# Predicted contacts between a nanobody and the helical face of PilT

## The target face and the starting binder

The surface covered by the binder is a mostly helical face of the twitching motility protein PilT from Pseudomonadota. Leucines, alanines and a pair of tyrosines give it a greasy centre, lysines and arginines are scattered around it, and short loops, one of them rich in proline, complete it. The sequence shown may be only one domain of the protein.

Target sequence: MSVVVMDASALLALLLKEPGAALVRSHLDDAAMTTVNLAEVVSYYAKQGLPRLSIEALLKPFPIEIIPVDIDLSYDAGMLRPLTLAGGLSLGDRCCLALARRMNRPALTGERRWPEIAEAAGVRVELIR

The binder is a nanobody, a single antibody domain that reaches its target mainly through three loops, CDR1, CDR2 and CDR3.

Starting binder sequence: QVQLVESGGGLVQAGGSLRLSCAASGYIGSIILIGWFRQAPGKEREGVAAMTSLFDYILYADSVKGRFTISRDKGKNTVYLQMDSLKPEDTATYYCAALYILGGRELKLQWGQGTQVTVSS

The predicted pose of the binder on its target:
Amino acid sequence: MSVVVMDASALLALLLKEPGAALVRSHLDDAAMTTVNLAEVVSYYAKQGLPRLSIEALLKPFPIEIIPVDIDLSYDAGMLRPLTLAGGLSLGDRCCLALARRMNRPALTGERRWPEIAEAAGVRVELIR
Amino acid sequence: QVQLVESGGGLVQAGGSLRLSCAASGYIGSIILIGWFRQAPGKEREGVAAMTSLFDYILYADSVKGRFTISRDKGKNTVYLQMDSLKPEDTATYYCAALYILGGRELKLQWGQGTQVTVSS
């Protein structure tokens, strides 16, 4: 059962050996991530010119629970925009927060701006660093 | 920097075997993925097999599963592609490629010069 919801920055920190990687690694067996946040990670590698097979090899072995963004989650992410507008959170960020709120679990991120913004939306945030 | 040198290509009859080698040198500790790609004349370059440093995960293209095996020699920084039960469709230039961290979030995808594999009927 997943106990945190990761955004792309958290997973990238592990993949790129950035500060906070150890904390992310400790959550791999109990983390969830939306398909939109997965797409952000894939896009990062695709931008670097990696073919699909290579990106799949990097990502497929992670035991992270991947949650499709369904219609209800799409509305929830959209409705978060007024609460997060001043912080400049992306659609992907709002999908992560919406899933964390649905699951009543904290969001795990490397983004320092999130704690104040996300908690106004009723989501607890754990920073990886 | 990372340097990659392929070897082991050649001409082989269908059903035969070849073993490709990719010797990696330079700043090899920063490699996060290494693998084999191939390109037949008039075709796009396609992935064949990849190996990651995280989890030591291995992935194969469906067209080569069960016939090709990627492996590495830990002490020599060499990655191998064992190719068995070769078919004429496997004819291509085979490239070794490595993804490595340059610094921060900057990555480099380094290619070898390629080695020709030709499978005759």

Numbering is sequential along each chain as shown, not an antibody scheme. The structures, and the effect of every substitution, were computed with a structure prediction model; nothing was measured. For the starting binder, the model could not settle on a reliable placement.

## CDR loops against the target's helices and loops

Trial 1 combined I32L in CDR1 with Y57K in CDR2. Predicted affinity was diminished versus the parent sequence, which stayed unchanged. Isoleucine to leucine is a mild change of shape, whereas tyrosine to lysine replaces an aromatic ring with a charged chain. Neither version was placed reliably on the target, so the contacts could not explain the result.

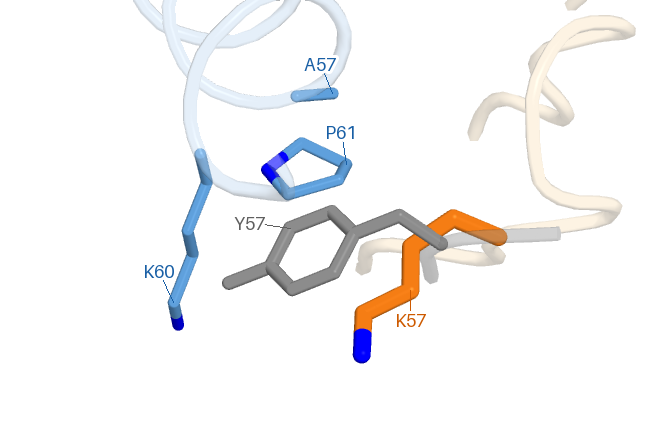
Close-up of Y57K, with the old side chain in gray, the new one in orange and the target's A57, K60 and P61 in blue. Here and below, any dashes link polar atoms that lie close in one sampled model; some don't hold up in repeat predictions, and the text doesn't count them.

Trial 2 combined T52N in CDR2 with R105F in CDR3. The predicted effect on affinity was beneficial, and both substitutions were carried forward. The binder now had a reliable modelled placement. The side chain of N52 hydrogen-bonded to the backbone of the target's A57 and L58 and rested against P61, while F105 lay against K17 and E18. Removing a positive charge from a site beside the target's K17 may have helped, although the two substitutions were not tested apart.

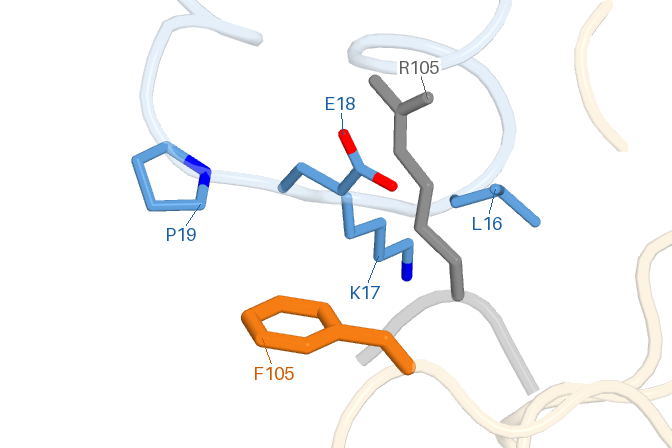
Close-up of R105F, with the old binder laid onto the new pose, beside the target's L16, K17, E18 and P19.

Trial 3 combined I101P and L107S, both in CDR3. With them, the complex was predicted to be far more stable, and both joined the parent sequence. I101 had touched the target's K17; P101 reached L16 as well. L107 had packed against L16 and Y45, whereas S107 hydrogen-bonded to Q48 through its side chain and to Y44 through its backbone. Elsewhere, binder residues I32, F55 and G104 gained contacts with the target's L58, P63 and E18. A small polar side chain plausibly suited Q48 better than leucine did, but the gain belongs to the pair.

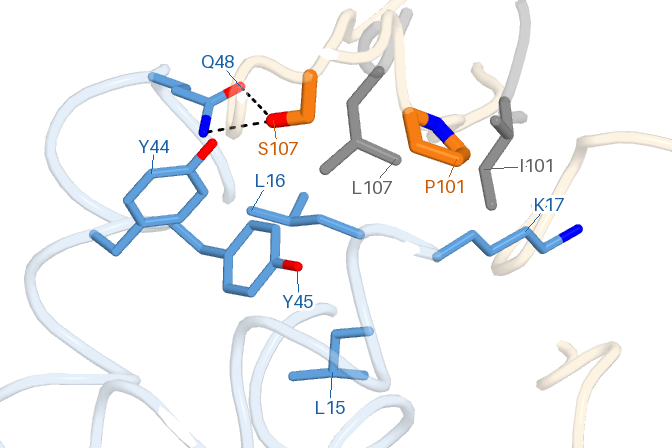
Close-up of L107S and I101P beside the target's L15, L16, K17, Y44, Y45 and Q48.

## The proline-rich loop and the CDR3 tip

Trial 4 combined L33Y in CDR1, F55W in CDR2 and S107Q in CDR3. The binder carrying them was predicted to underperform the parent sequence by a large margin, and none was kept. L33 had packed against the target's S54, A57 and L58; Y33 held only S54, with an added hydrogen bond. W55 kept P61 and F62 but exchanged P63 for L28. Q107 gave up Y44 and Q48 for L15, L16 and Y45. The bulkier, more polar Y33 may have fitted the greasy A57 and L58 less well, though the other two changes could equally have contributed.

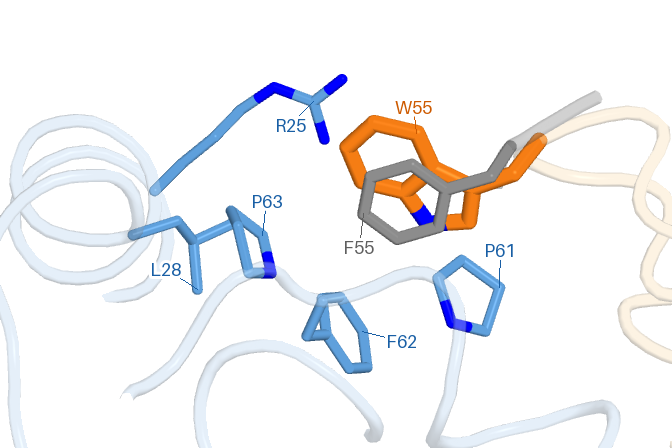
Close-up of F55W beside the target's R25, L28, P61, F62 and P63.

Trial 5 combined I32M in CDR1 with P101S and G104A in CDR3. Binding was predicted to deteriorate sharply, and the parent sequence stood. I32 had packed on the target's L58, but M32 made only marginal contact there. S101 lost L16 and kept a faint touch on K17. A104 lost the backbone hydrogen bond that G104 had made to E18. Serine offers less nonpolar surface than proline, a likely part of the cost, but the three effects cannot be separated.

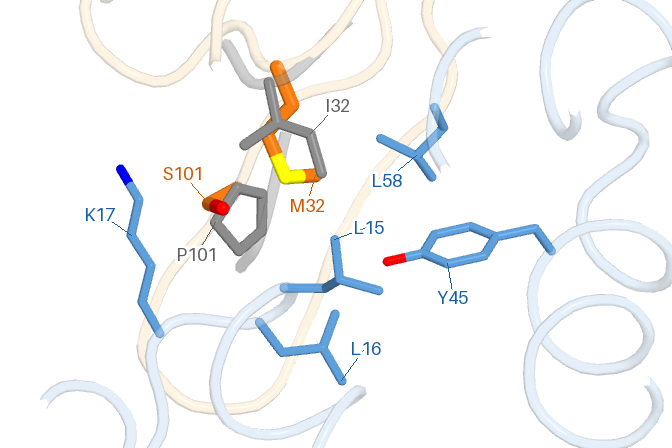
Close-up of I32M and P101S beside the target's L15, L16, K17, Y45 and L58.

Trial 6 combined L99D and F105Y, both in CDR3. Predicted affinity was greatly diminished versus the parent sequence, and neither was kept. L99 had packed on the target's Y45 and L50; D99 only grazed Y45. F105 had packed on L12, A13, L16, E18 and R129, with backbone hydrogen bonds to E18 and Y44. Y105 retained E18, added P19 and lost the rest, including both of those bonds. A charged aspartate probably sat poorly against the greasy patch around L50.

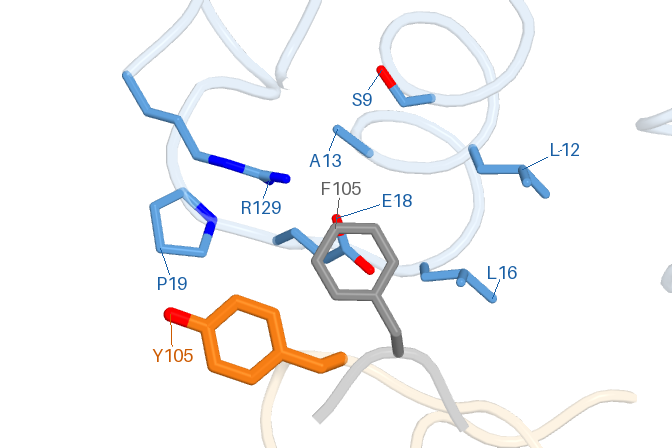
Close-up of F105Y beside the target's S9, L12, A13, L16, E18, P19 and R129.

Trial 7 combined F55V in CDR2 with G103N and E106F in CDR3. The predicted effect on affinity was strongly detrimental, and the parent sequence was retained. F55 had packed on the target's P61, F62 and P63, while V55 reached P61 alone. G103 had only brushed E18, and N103 did not touch the target. F106 had the same marginal contacts with L16 and Y44 as E106. Valine is smaller than phenylalanine and has no ring, so the lost packing at F62 and P63 offers a plausible partial reason.

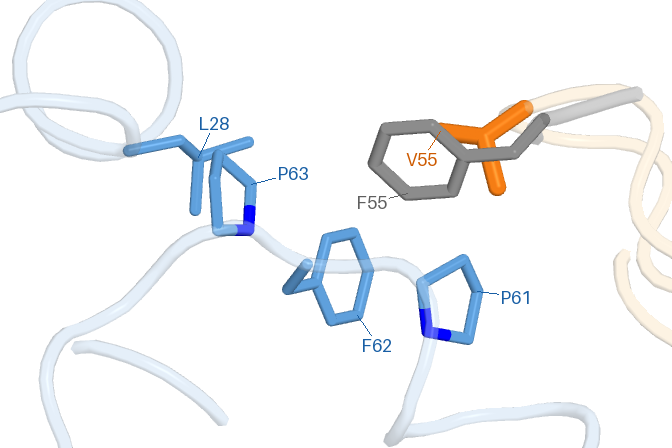
Close-up of F55V beside the target's L28, P61, F62 and P63.

Trial 8 combined P101Y and G104K, both in CDR3. With them, the complex was predicted to be less stable, and the parent sequence did not change. Y101 packed on the target's L16 and K17, just as P101 had. K104, however, lacked the backbone hydrogen bond to E18 made by G104, and I32, F55 and F105 each lost a target contact. The missing bond at position 104 is a likelier contributor than the contacts at 101, which were preserved.

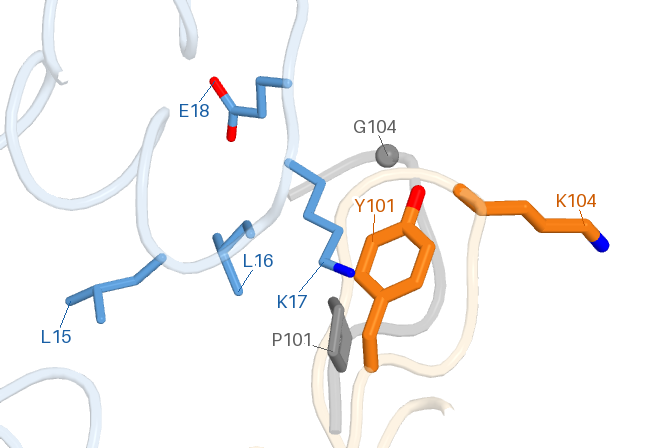
Close-up of P101Y and G104K beside the target's L15, L16, K17 and E18.

## CDR2 and the flank of CDR3

Trial 9 combined N52F in CDR2 with L99D in CDR3. The binder carrying both was predicted to underperform the parent sequence by a large margin, and neither was adopted. N52 had hydrogen-bonded through its side chain to the backbone of the target's A57 and L58, and L99 had packed on Y45 and L50. The variant was no longer placed reliably, so its new contacts could not be read. Phenylalanine cannot make the side-chain hydrogen bonds of asparagine, which may account for part of the loss.

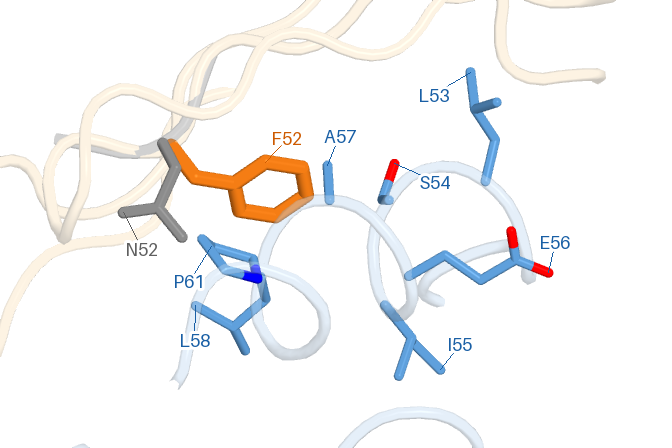
Close-up of N52F, with the variant laid onto the earlier design's pose, beside the target's L53, S54, I55, E56, A57, L58 and P61.

Trial 10 combined S53I and L54E in CDR2 with L109Y in CDR3. Binding was predicted to improve, and all three entered the parent sequence. Residue 53 had no steady target contact before or after. L54 had only grazed the target's L15 and F62, whereas E54 formed a salt bridge with R25. L109 had packed on L50; Y109 covered G49, L50 and P51. The pairing of opposite charges at R25 is a sensible partial explanation, but the trial did not separate it from the wider contact of Y109.

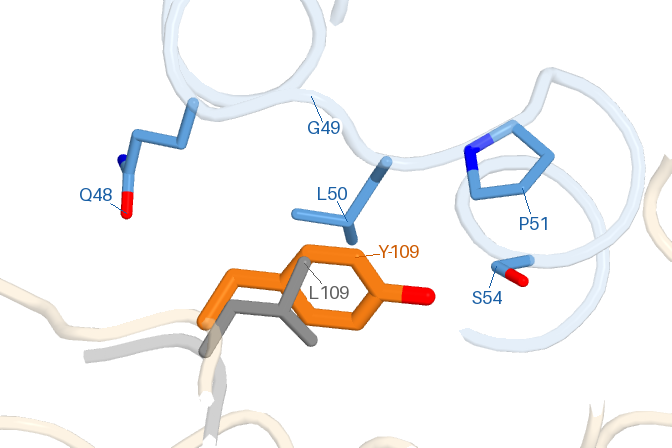
Close-up of L109Y beside the target's Q48, G49, L50, P51 and S54.

Trial 11 combined L33T in CDR1, Y57D in CDR2 and F105L in CDR3. Predicted affinity was diminished versus the parent sequence, which was left as it was. T33 kept only the target's L58. D57 formed a salt bridge with K60 and still touched P61, but lost the A57 contact of Y57. L105 packed on E18 alone, without the backbone hydrogen bonds to E18 and Y44, and E54 switched its salt bridge from R25 to K17. The new charge pair at K60 evidently did not offset the combined losses.

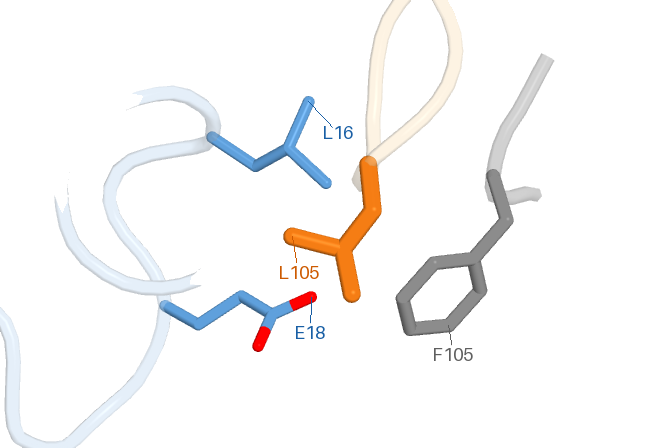
Close-up of F105L, with the old binder laid onto the new pose, beside the target's L16 and E18.

Trial 12 combined E106Y and S107G, both in CDR3. The predicted effect on affinity was strongly detrimental, and neither was carried forward. E106 had made slight contact with the target's L16 and Y44, and Y106 made none. S107 had hydrogen-bonded to Q48, while G107 merely brushed it. Contacts from I32 to L58 and from P101 to L16 also disappeared. Glycine has no side chain with which to bond Q48, which probably explains some of the drop.

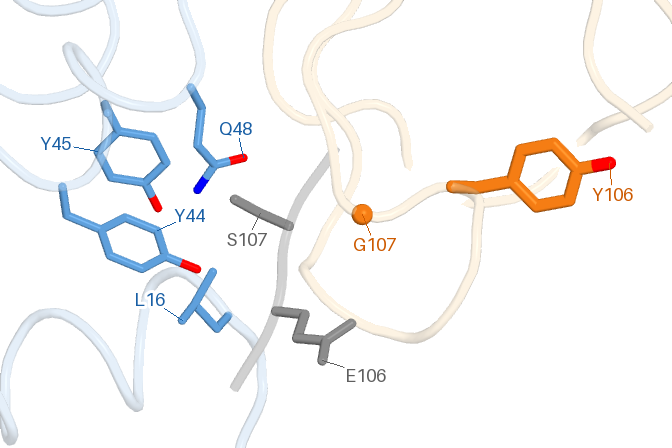
Close-up of S107G and E106Y beside the target's L16, Y44, Y45 and Q48.

## Charge partners and the central leucines

Trial 13 combined E54D in CDR2 with F105N in CDR3. With them, the complex was predicted to be about as stable as before, so the parent sequence was kept. D54 paired with the target's K17 instead of R25. N105 lost the packing of F105 on A13, L16 and R129, but kept its contact with E18 and both backbone hydrogen bonds, to E18 and Y44. Those retained bonds, together with a preserved acidic charge at 54, may have compensated for the lost packing.

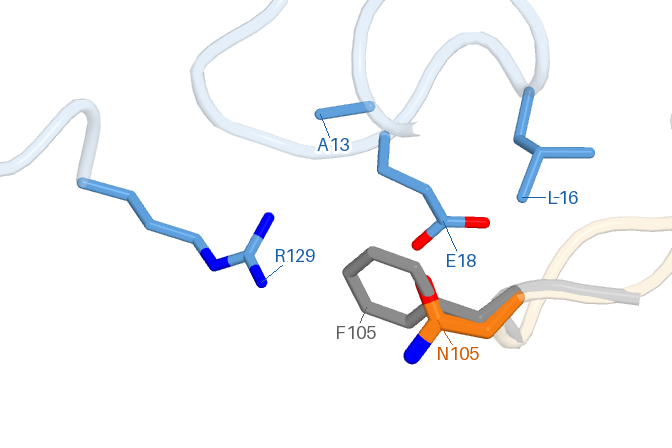
Close-up of F105N beside the target's A13, L16, E18 and R129.

Trial 14 combined L33I in CDR1 with N52R in CDR2. The binder carrying them was predicted to underperform the parent sequence, and neither was kept. I33 packed on the target's S54, A57 and L58 exactly as L33 had. R52 packed on A57 and L58 but kept only the hydrogen bond to the backbone of L58, losing the one to A57 and the contact with P61. The salt bridge from E54 to R25 was also gone. The losses around CDR2 fit the result better than anything seen at position 33.

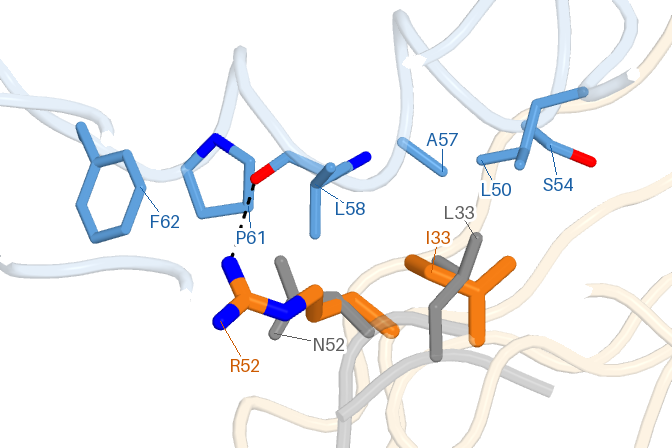
Close-up of L33I and N52R beside the target's L50, S54, A57, L58, P61 and F62.

Trial 15 combined S30N in CDR1 with Y57G in CDR2. Binding was predicted to deteriorate sharply, and the parent sequence remained in place. S30 had only brushed the target's K17, and N30 did not touch the target. Y57 had packed on A57, K60 and P61; G57 made no steady contact. New contacts elsewhere, including a salt bridge from E54 to K17, did not make up the difference. Loss of the whole tyrosine side chain is the likelier main cause, given how little S30 had contributed.

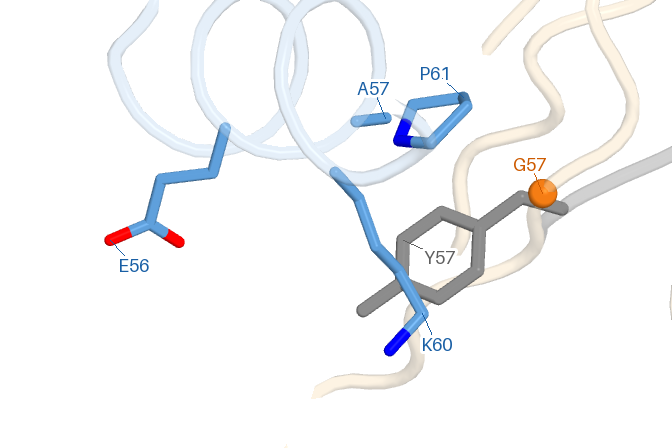
Close-up of Y57G beside the target's E56, A57, K60 and P61.

Trial 16 combined P101I, F105G and Y109L, all in CDR3. Predicted affinity was diminished versus the parent sequence, and none was adopted. I101 kept the target's L16 but lost K17. G105 only grazed L16 and E18, without the backbone hydrogen bonds of F105. L109 kept G49 and L50 but lost P51. Smaller side chains at 105 and 109 probably left less surface buried, though the shares of the three changes are unknown.

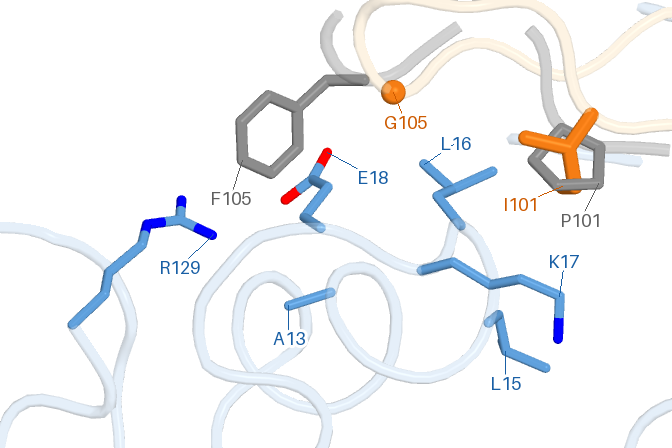
Close-up of F105G and P101I beside the target's A13, L15, L16, K17, E18 and R129.

## The final complex

The best design overall was the parent sequence established in trial 10. It was predicted to bind far better than the starting binder, with a confidently modelled interface. Two framework residues also contributed: F37 packed on the target's P51, and the side chain of R45 hydrogen-bonded to the backbone of G49.

Final binder sequence: QVQLVESGGGLVQAGGSLRLSCAASGYIGSIILIGWFRQAPGKEREGVAAMNIEFDYILYADSVKGRFTISRDKGKNTVYLQMDSLKPEDTATYYCAALYPLGGFESKYQWGQGTQVTVSS

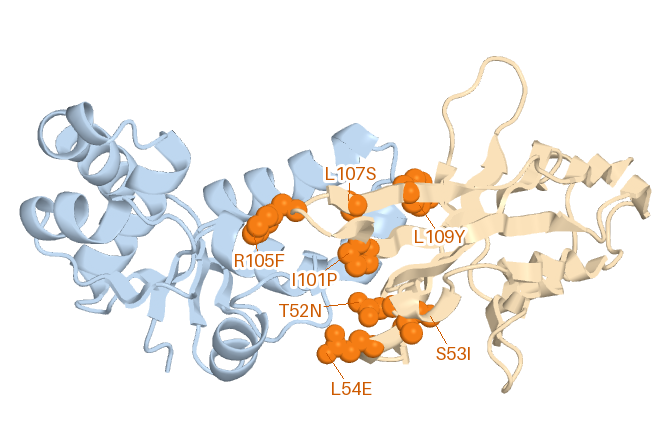
The whole final complex, with the target in pale blue, the binder in pale orange and the side chains that differ from the start as orange spheres.

## What this target wants from a binder

Most substitutions were tested in combination, so these lessons describe what the predictions favor, not proven rules.

Around the target's A57, L58 and P61, they favor N52, whose side chain bonds to the backbone, with nonpolar I32 and L33 nearby. Y57 and F55 supply aromatic packing on the loop from A57 to P63; lysine, aspartate or glycine at 57, and valine or even tryptophan at 55, all appeared in weaker variants.

Near R25 and K17, an acidic side chain at 54 is favored, and either glutamate or aspartate can find a basic partner.

In CDR3, L99 suits the greasy patch of Y45 and L50, and aspartate there is best avoided. P101 is favored against L16 and K17, and G104 and S107 for their hydrogen bonds to E18 and Q48. Y109 covers G49 to P51 more fully than leucine. At 105, phenylalanine packs well, but asparagine was tolerated alongside E54D; the backbone bonds to E18 and Y44 may matter more than the ring, since they were absent from the weaker tyrosine, leucine and glycine variants.